# Fitting an antibody to the helical face of a bacterial HMA domain

The surface covered by this antibody Fv was formed by two helical stretches of a bacterial HMA domain-containing protein. Isoleucines and alanines made much of it nonpolar, with histidine, lysine and glutamine side chains among them.

Target sequence: MGAEDYQILTASAMQNILVFKTNIQSEGDLHIVKQIMCAIGIEDWNVDRKDIDCVLRVVSNEFSETQMIAHVTAAGFVCEELE

Starting antibody: VH: DVQLQESGPSLVKPSQTLSLTCSVTGDTSTVGLLSWIRKFPGNRLEYMGYVYIEDITYYNPSLKSRISITRDTSKNQYYLDLNSVTTEDTATYYCANLSFNYWGQGTLVTVSA VL: DIVLTQSPATLSVTPGNSVSLSCRASQSVDDDLHWYQQKSHESPRLLIKYATERESGIPSRFSGSGSGTDFTLSINSVETEDFGMYFCQQNEINSVTFGGGTKLEIK

In silico complex, binder last:
Amino acid sequence: MGAEDYQILTASAMQNILVFKTNIQSEGDLHIVKQIMCAIGIEDWNVDRKDIDCVLRVVSNEFSETQMIAHVTAAGFVCEELE
Amino acid sequence: DVQLQESGPSLVKPSQTLSLTCSVTGDTSTVGLLSWIRKFPGNRLEYMGYVYIEDITYYNPSLKSRISITRDTSKNQYYLDLNSVTTEDTATYYCANLSFNYWGQGTLVTVSA
Amino acid sequence: DIVLTQSPATLSVTPGNSVSLSCRASQSVDDDLHWYQQKSHESPRLLIKYATERESGIPSRFSGSGSGTDFTLSINSVETEDFGMYFCQQNEINSVTFGGGTKLEIK
């Protein structure tokens, strides 16, 4: 494994954080979101349900904001870019 | 409201491929994940797998090399292919949505020589 | 795989009496446990989701309880339309399994 491979691994640790305004609130909503995140292979996510915007935070290097909006809205939630 | 309906042959010969269609009507905009489930004689239910948007799939490991689940979003149709069937694949086949609150009526498929 | 064990396999009851159906998971599923009714020649019908939440349109005589590994579906004052099969299900998207079912029949 060369220095190039080592830098690739290090760069992967510096992951993108995607943030969305949603209507995810109930425990049932969180179960659905968990199912979708598992289906698409995202392990690091959370929803701040006490925030007025129900902010969804996703850590991913594989998905764009547009792709994440598509997945969350296909699960039945409002989802749009925050800021 | 959404409606699901299974269709396909009721009789398939051993070693052939079982091919079924799930047609979705009504509020189709929220059906991105579609599951297939089967019920064997004796009332045992088996989850078979799903297809989601971007053609993301999951297959039950017991079926992994024989099963394919696909979709055609322009037709609101979902497809189950099960290869190399035996008489042990005789079952009633259902499609269901993500939350399992909408199911098709089921279609009985008999595998017999 | 998570194994769901339902008991009893068959439960005979006189209409008007109450019953409880058991589902035991081989490992904790937290509250991700769901109950279905299936009558002869019909598709499964979701009754209870997430262990305790009654699905819209389900009569109040149906209720669910439990968490972790031990779950109960209760039917208060069984009616003649309630006879049929009852299944529990745990709903991990990549690990969905069903219990073997309980047949509820008239005594």
């Amino acid at each position: 494994m060369g220095a190039e491979d080592y830098q690739i691994l290090t760069a992967s640790a510096m992951q993108n954080i995607l943030v969305f305004k949603t209507n995810i609130q109930s425990e049932g909503d969180l179960h659905i979101v968990k199912q979708i995140m598992c289906a698409i292979g995202i392990e690091d996510w959370n929803v701040d349900r006490k925030d007025i915007d129900c902010v969804l935070r996703v850590v991913s290097n594989e998905f764009s904001e547009t792709q994440m909006i598509a997945h969350v809205t296909a699960a039945g939630f409002v989802c749009e870019e925050l800021e | 409201d959404v409606q699901l309906q299974e269709s396909g042959p009721s009789l398939v010969k051993p070693s052939q491929t079982l091919s079924l269609t799930c047609s979705v009507t009504g509020d189709t905009s929220t059906v991105g994940l579609l599951s297939w489930i089967r019920k064997f004689p004796g009332n045992r239910l088996e989850y078979m797998g799903y297809v989601y948007i971007e053609d993301i799939t999951y297959y039950n490991p017991s079926l992994k090399s024989r099963i394919s689940i696909t979709r055609d979003t322009s037709k609101n149709q979902y497809y189950l292919d099960l290869n190399s069937v035996t008489t042990e694949d005789t079952a009633t086949y259902y499609c269901a949505n993500l939350s399992f609150n909408y199911w098709g009526q089921g279609t009985l498929v008999t595998v017999s020589a | 795989d998570i194994v769901l064990t339902q008991s009893p396999a068959t439960l005979s009851v006189t209409p008007g009496n109450s019953v409880s159906l058991s589902c035991r998971a081989s490992q904790s599923v937290d509250d991700d446990l769901h109950w279905y009714q299936q009558k002869s020649h019909e598709s499964p019908r979701l009754l209870i989701k997430y262990a305790t939440e009654r699905e819209s349109g389900i009569p109040s005589r149906f209720s669910g309880s439990g968490s972790g590994t031990d779950f109960t579906l209760s039917i208060n004052s069984v009616e003649t339309e309630d006879f049929g099969m009852y299944f529990c299900q745990q709903n991990e998207i990549n690990s969905v399994t069903f219990g073997g079912g309980t047949k509820l029949e008239i005594k």

All structures and outcomes here came from computational modelling and scoring of the interface, and none was measured in the laboratory. Antibody residues are labelled heavy or light and numbered sequentially along each chain.

At the start, heavy Y50, Y52, I53 and I56 in CDR-H2 covered target I36, A39, I40, A70, H71 and A74. Heavy L98 in CDR-H3 lay against target I32 and I36, while the light chain met target G28, H31, K34 and Q35. Each variant was built on, and compared with, the best design so far, called the baseline.

## The heavy chain over the two helices

Heavy Y50K scored far below the starting baseline. The tyrosine had rested on target A39, and the lysine variant could not be placed reliably on the target. A flexible, charged side chain was probably a poor substitute for a broad ring beside an alanine methyl group.

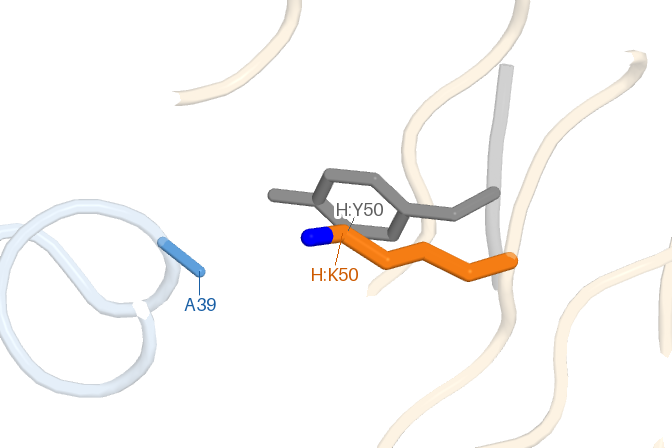
Heavy Y50K beside target A39, with the old side chain in gray, the new one in orange and the target in blue. Only one of the repeated predictions is pictured each time, with dashes for its possible hydrogen bonds; the text counts only contacts that most of the models share.

Heavy Y52T + heavy L98Y + light E92Y made the modelled interaction much weaker. Heavy Y52 had nestled among target I36, I40, H71 and A74, heavy L98 had covered target I32 and I36, and light E92 in CDR-L3 had formed a salt bridge with target K34. The edits removed a ring, enlarged an aliphatic residue and deleted a charge together. With no dependable structure, their effects could not be separated.

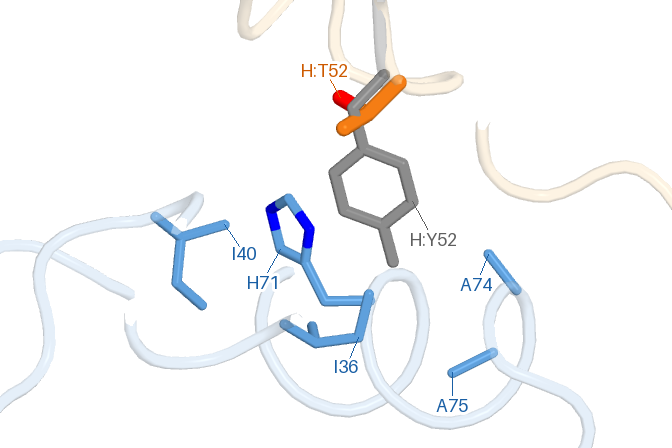
Heavy Y52T, laid onto the earlier design's pose, with target I36, I40, H71, A74 and A75.

Heavy G32L, in CDR-H1, scored about level with the baseline and was not kept. Glycine had only grazed target A74, whereas leucine reached target I36, A74 and A75, and the heavy L98 backbone gained a hydrogen bond to target Q35. However, heavy Y52 lost its packing on target A74, and heavy I53 left target A70. The hydrogen bond from heavy Y52 to target H71 also shifted off that residue's backbone. Gains and losses apparently cancelled.

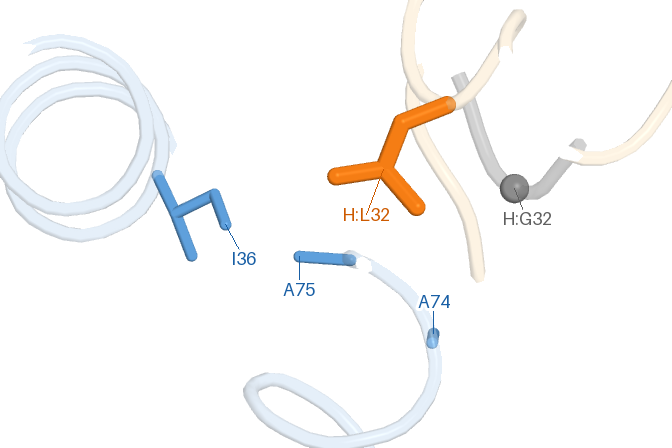
Heavy G32L with target I36, A74 and A75.

With heavy L98W, the design fell far below the baseline. Leucine had fitted against target I32 and I36, but tryptophan yielded no trustworthy arrangement of the complex. Its rigid double ring may have been too bulky for that space.

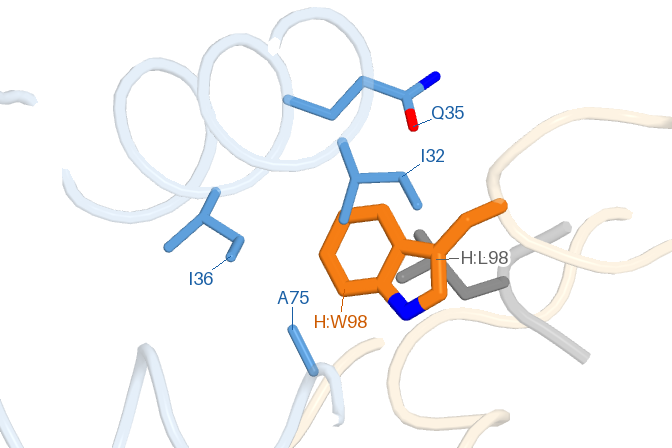
Heavy L98W with target I32, Q35, I36 and A75.

Heavy Y52W + heavy L98A + light Y50H also scored far lower. This enlarged the ring near target H71, shortened the side chain on target I32 and I36, and replaced the CDR-L2 tyrosine lying over target G28 and H31. The variant's placement was uncertain, so crowding and lost nonpolar contact were both possible causes.

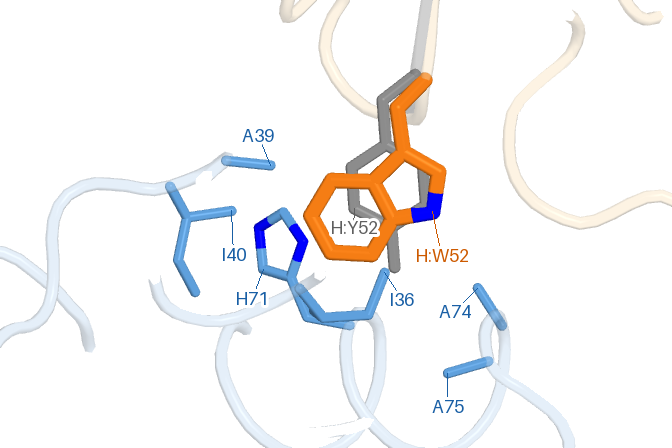
Heavy Y52W, superimposed on the earlier design's pose, with target I36, A39, I40, H71, A74 and A75.

The modelled interaction became much weaker with heavy T30N + heavy I56M + heavy S99G. Heavy I56 had leaned on target I40, while heavy T30 and S99 had merely brushed target A74 and I32, respectively. No reliable complex emerged. Losing the branched isoleucine or loosening CDR-H3 with glycine might have mattered, but neither edit was tested alone.

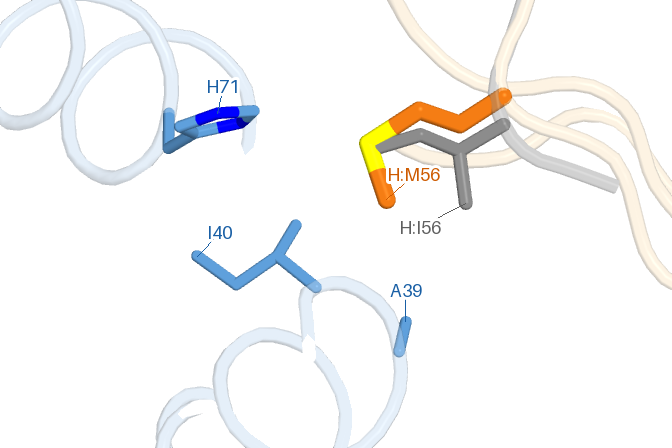
Heavy I56M with target A39, I40 and H71.

Heavy Y52F scored above the baseline and was carried forward. Phenylalanine preserved the ring's contacts with target I36, I40, H71 and A74, giving up only the hydroxyl and its hydrogen bond to the target H71 backbone. A buried hydroxyl must shed its water, and in this largely nonpolar spot the hydrogen bond may not have repaid that cost.

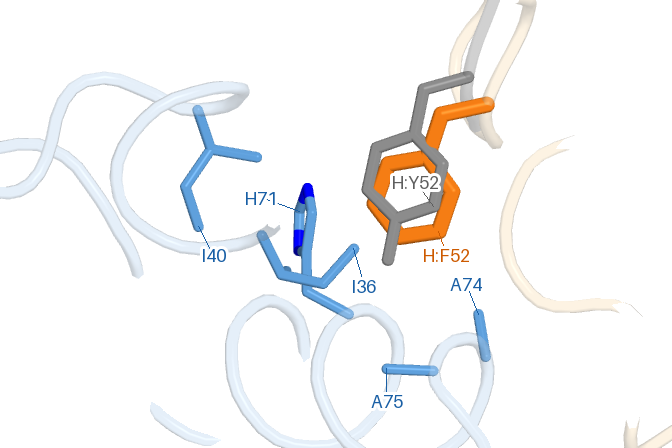
Heavy Y52F with target I36, I40, H71, A74 and A75.

## CDR-H1 and the neighbouring loops

Heavy T30S left the modelled interaction essentially unchanged and was not adopted. Neither threonine nor serine held a consistent contact with the target, so the missing methyl group seemed to matter little.

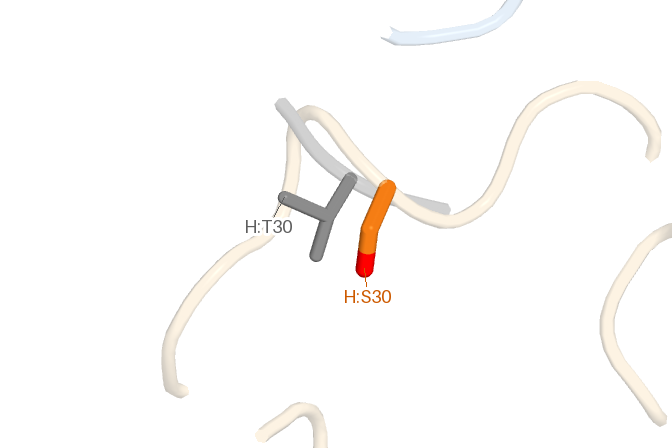
Heavy T30S, with no target residue near enough to draw.

Heavy T30S + heavy L33F + heavy L98M scored far above the baseline and replaced it. Heavy L33 had made no lasting contact, but phenylalanine reached target Q35 and A39. Heavy M98 retained leucine's contacts with target I32 and I36 and added target Q35, while heavy S30 skimmed target A74, A75 and G76.

Because heavy T30S alone had changed little, the gain probably came from one or both of the other edits. A flat ring and a flexible methionine can each lie along the nonpolar stem of a glutamine, although their separate contributions remained unknown.

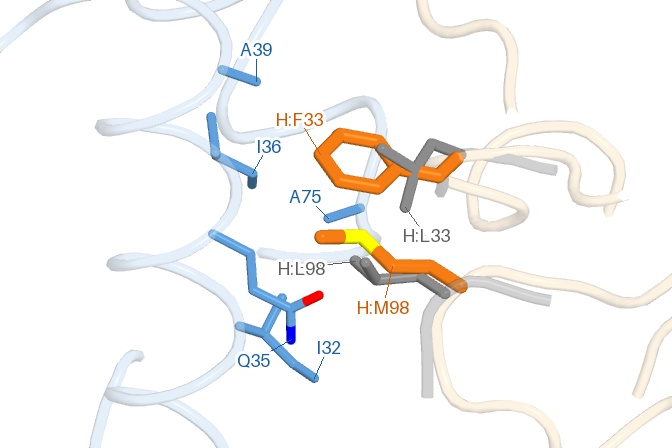
Heavy L98M and heavy L33F with target I32, Q35, I36, A39 and A75.

Heavy S29V + heavy S30M + heavy F52L scored far below this new baseline. Both CDR-H1 positions stayed at the fringe, near target G76. Heavy F52 had covered target I36, H71 and A74, of which leucine kept only H71. Heavy I53 also lost target A74, and heavy I56 lost target A39, although heavy Y50 picked up the latter. Removal of the ring was the likeliest cause, but it was not isolated.

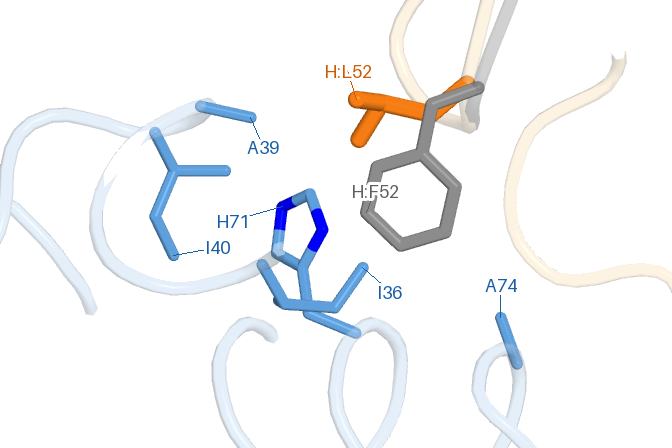
Heavy F52L with target I36, A39, I40, H71 and A74.

## The light chain's CDR-L3

Light E92M made the modelled interaction stronger and joined the baseline. The glutamate's original salt bridge to target K34 was no longer consistently present, and methionine made no regular contact either. Elsewhere, light D31 in CDR-L1 gained a hydrogen bond to target H31, and light I93 settled against target Q35. The benefit therefore appeared indirect: removing an unpaired charge may have let the nearby loops sit more closely.

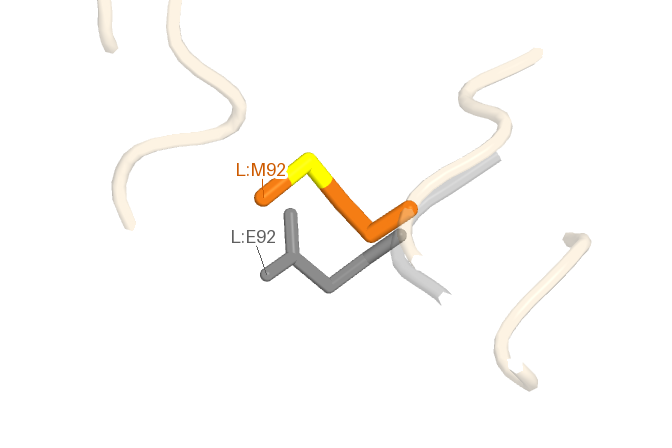
Light E92M, with no target residue within drawing distance.

Heavy N101D + light N91G + light N94Q dropped the design far below the baseline. Of the original residues, only light N91 had touched the target, lightly at Q35, and none of the replacements held a contact. Yet light D31 lost its hydrogen bond to target H31, light Y50 left target G28, and light I93 left target K34. A more flexible CDR-L3 or the new charge in CDR-H3 could have disturbed the support for these residues.

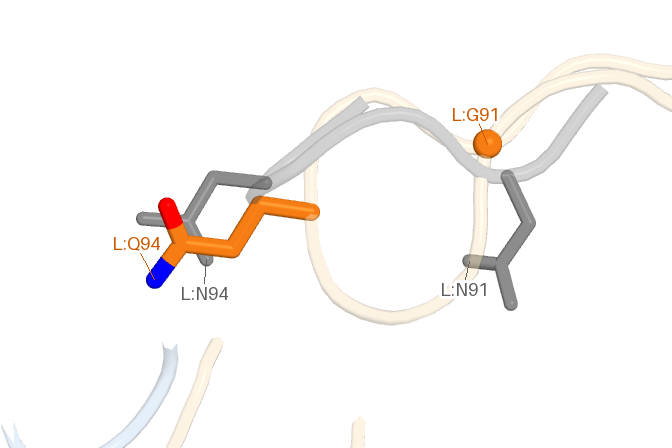
Light N91G and light N94Q, with the old binder laid onto the new pose and no target residue close enough to show.

## Around the heavy chain's contact patch

Heavy G32R greatly weakened the modelled interaction. In this baseline, the glycine's backbone formed a hydrogen bond with the backbone of target A74. Arginine gave no convincing placement, perhaps because such a close approach left no room for a long, charged side chain.

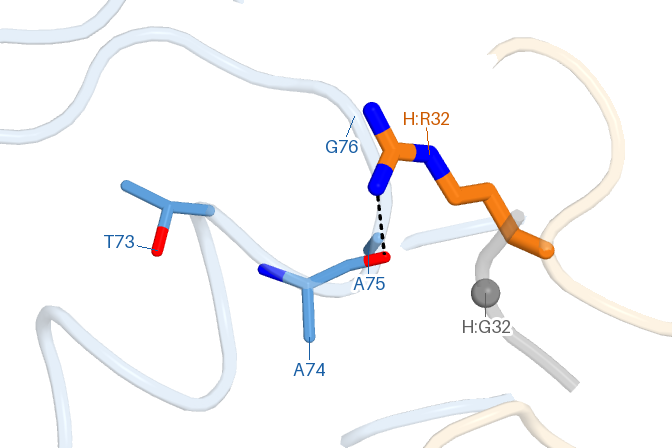
Heavy G32R with target T73, A74, A75 and G76.

Heavy I56W scored far below the baseline. Isoleucine had spanned target A39 and I40. Tryptophan kept target I40 and added a hydrogen bond to target H71, but gave up target A39, while light I93 lost target Q35. The larger ring may have shifted the overall fit at a cost that the new hydrogen bond could not offset.

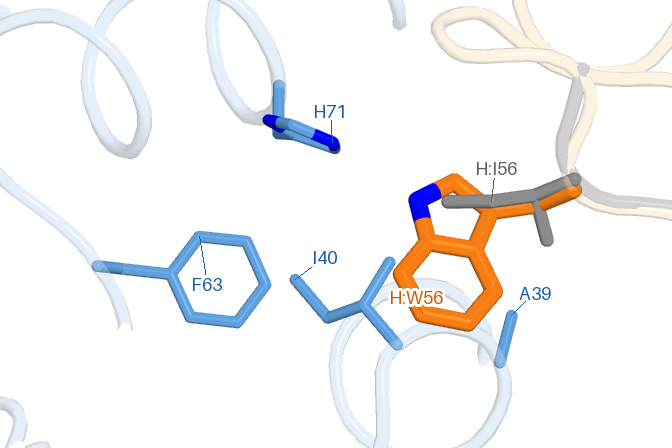
Heavy I56W with target A39, I40, F63 and H71.

After heavy Y50V, the modelled interaction was much weaker. The tyrosine had only glancing contact with target A39 by now, yet the valine variant could not be positioned with confidence. Together with the earlier lysine result, this suggested that the ring supported the shape of the antibody's binding surface.

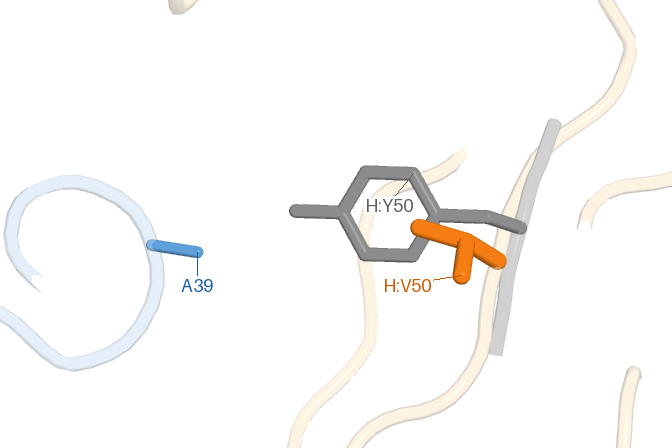
Heavy Y50V beside target A39.

Heavy G32A came out far below the baseline. Alanine's methyl group met target A75, but the backbone hydrogen bond to target A74 disappeared. The larger leucine had been tolerated in the starting design, where that bond was absent, so size alone was not the explanation. Glycine seemed to become important once the loop lay backbone to backbone with the target.

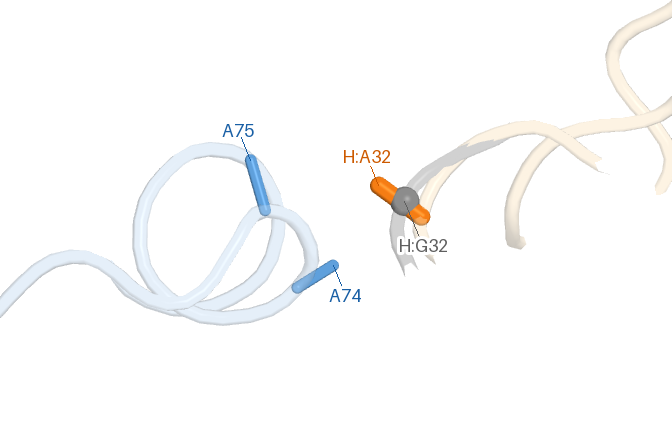
Heavy G32A with target A74 and A75.

Heavy M98Y made the modelled interaction far weaker. Tyrosine lay against target I32 and Q35, as methionine had, but light D31 lost its hydrogen bond to target H31. These contacts only partly explained so large a drop. As with tryptophan earlier, a rigid ring may have fitted less well than a pliable chain.

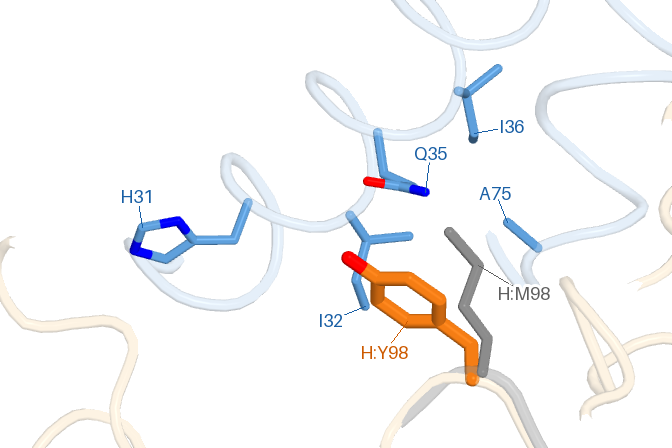
Heavy M98Y with target H31, I32, Q35, I36 and A75.

## The whole interface

The best design carried heavy T30S + heavy L33F + heavy Y52F + heavy L98M + light E92M. It scored far above the start, and its interface was predicted with confidence.

Final antibody: VH: DVQLQESGPSLVKPSQTLSLTCSVTGDTSSVGFLSWIRKFPGNRLEYMGYVFIEDITYYNPSLKSRISITRDTSKNQYYLDLNSVTTEDTATYYCANMSFNYWGQGTLVTVSA VL: DIVLTQSPATLSVTPGNSVSLSCRASQSVDDDLHWYQQKSHESPRLLIKYATERESGIPSRFSGSGSGTDFTLSINSVETEDFGMYFCQQNMINSVTFGGGTKLEIK

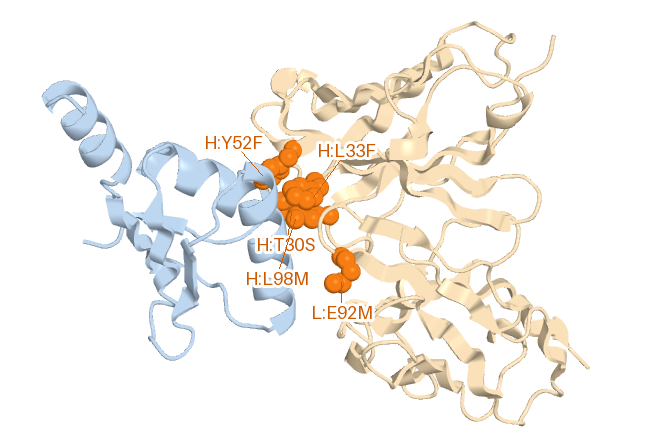
The whole final complex, with the target in pale blue, the binder in pale orange and the side chains that differ from the start as orange spheres.

The predictions favored closely fitted nonpolar side chains across both helices: phenylalanine at heavy 52 against target I36, H71 and A74, and the pairing of heavy F33, on target Q35, I36 and A39, with flexible heavy M98, on target I32 and Q35. Branched heavy I53 and I56 extended this cover to target A70 and I40, and glycine at heavy 32 allowed a backbone hydrogen bond to target A74. On the light chain, the preferred arrangement had D31 hydrogen-bonded to target H31, Y50 over target G28 and H31, and I93 on target K34, Q35 and C38, next to an uncharged M92.

The predictions argued against large rings at heavy 56 or 98, against removing the ring at heavy 50, and against adding a side chain at heavy 32 once its backbone had engaged the target. Less certainly, because those edits came in combinations, they also disfavored threonine, leucine or tryptophan at heavy 52 and glycine at light 91.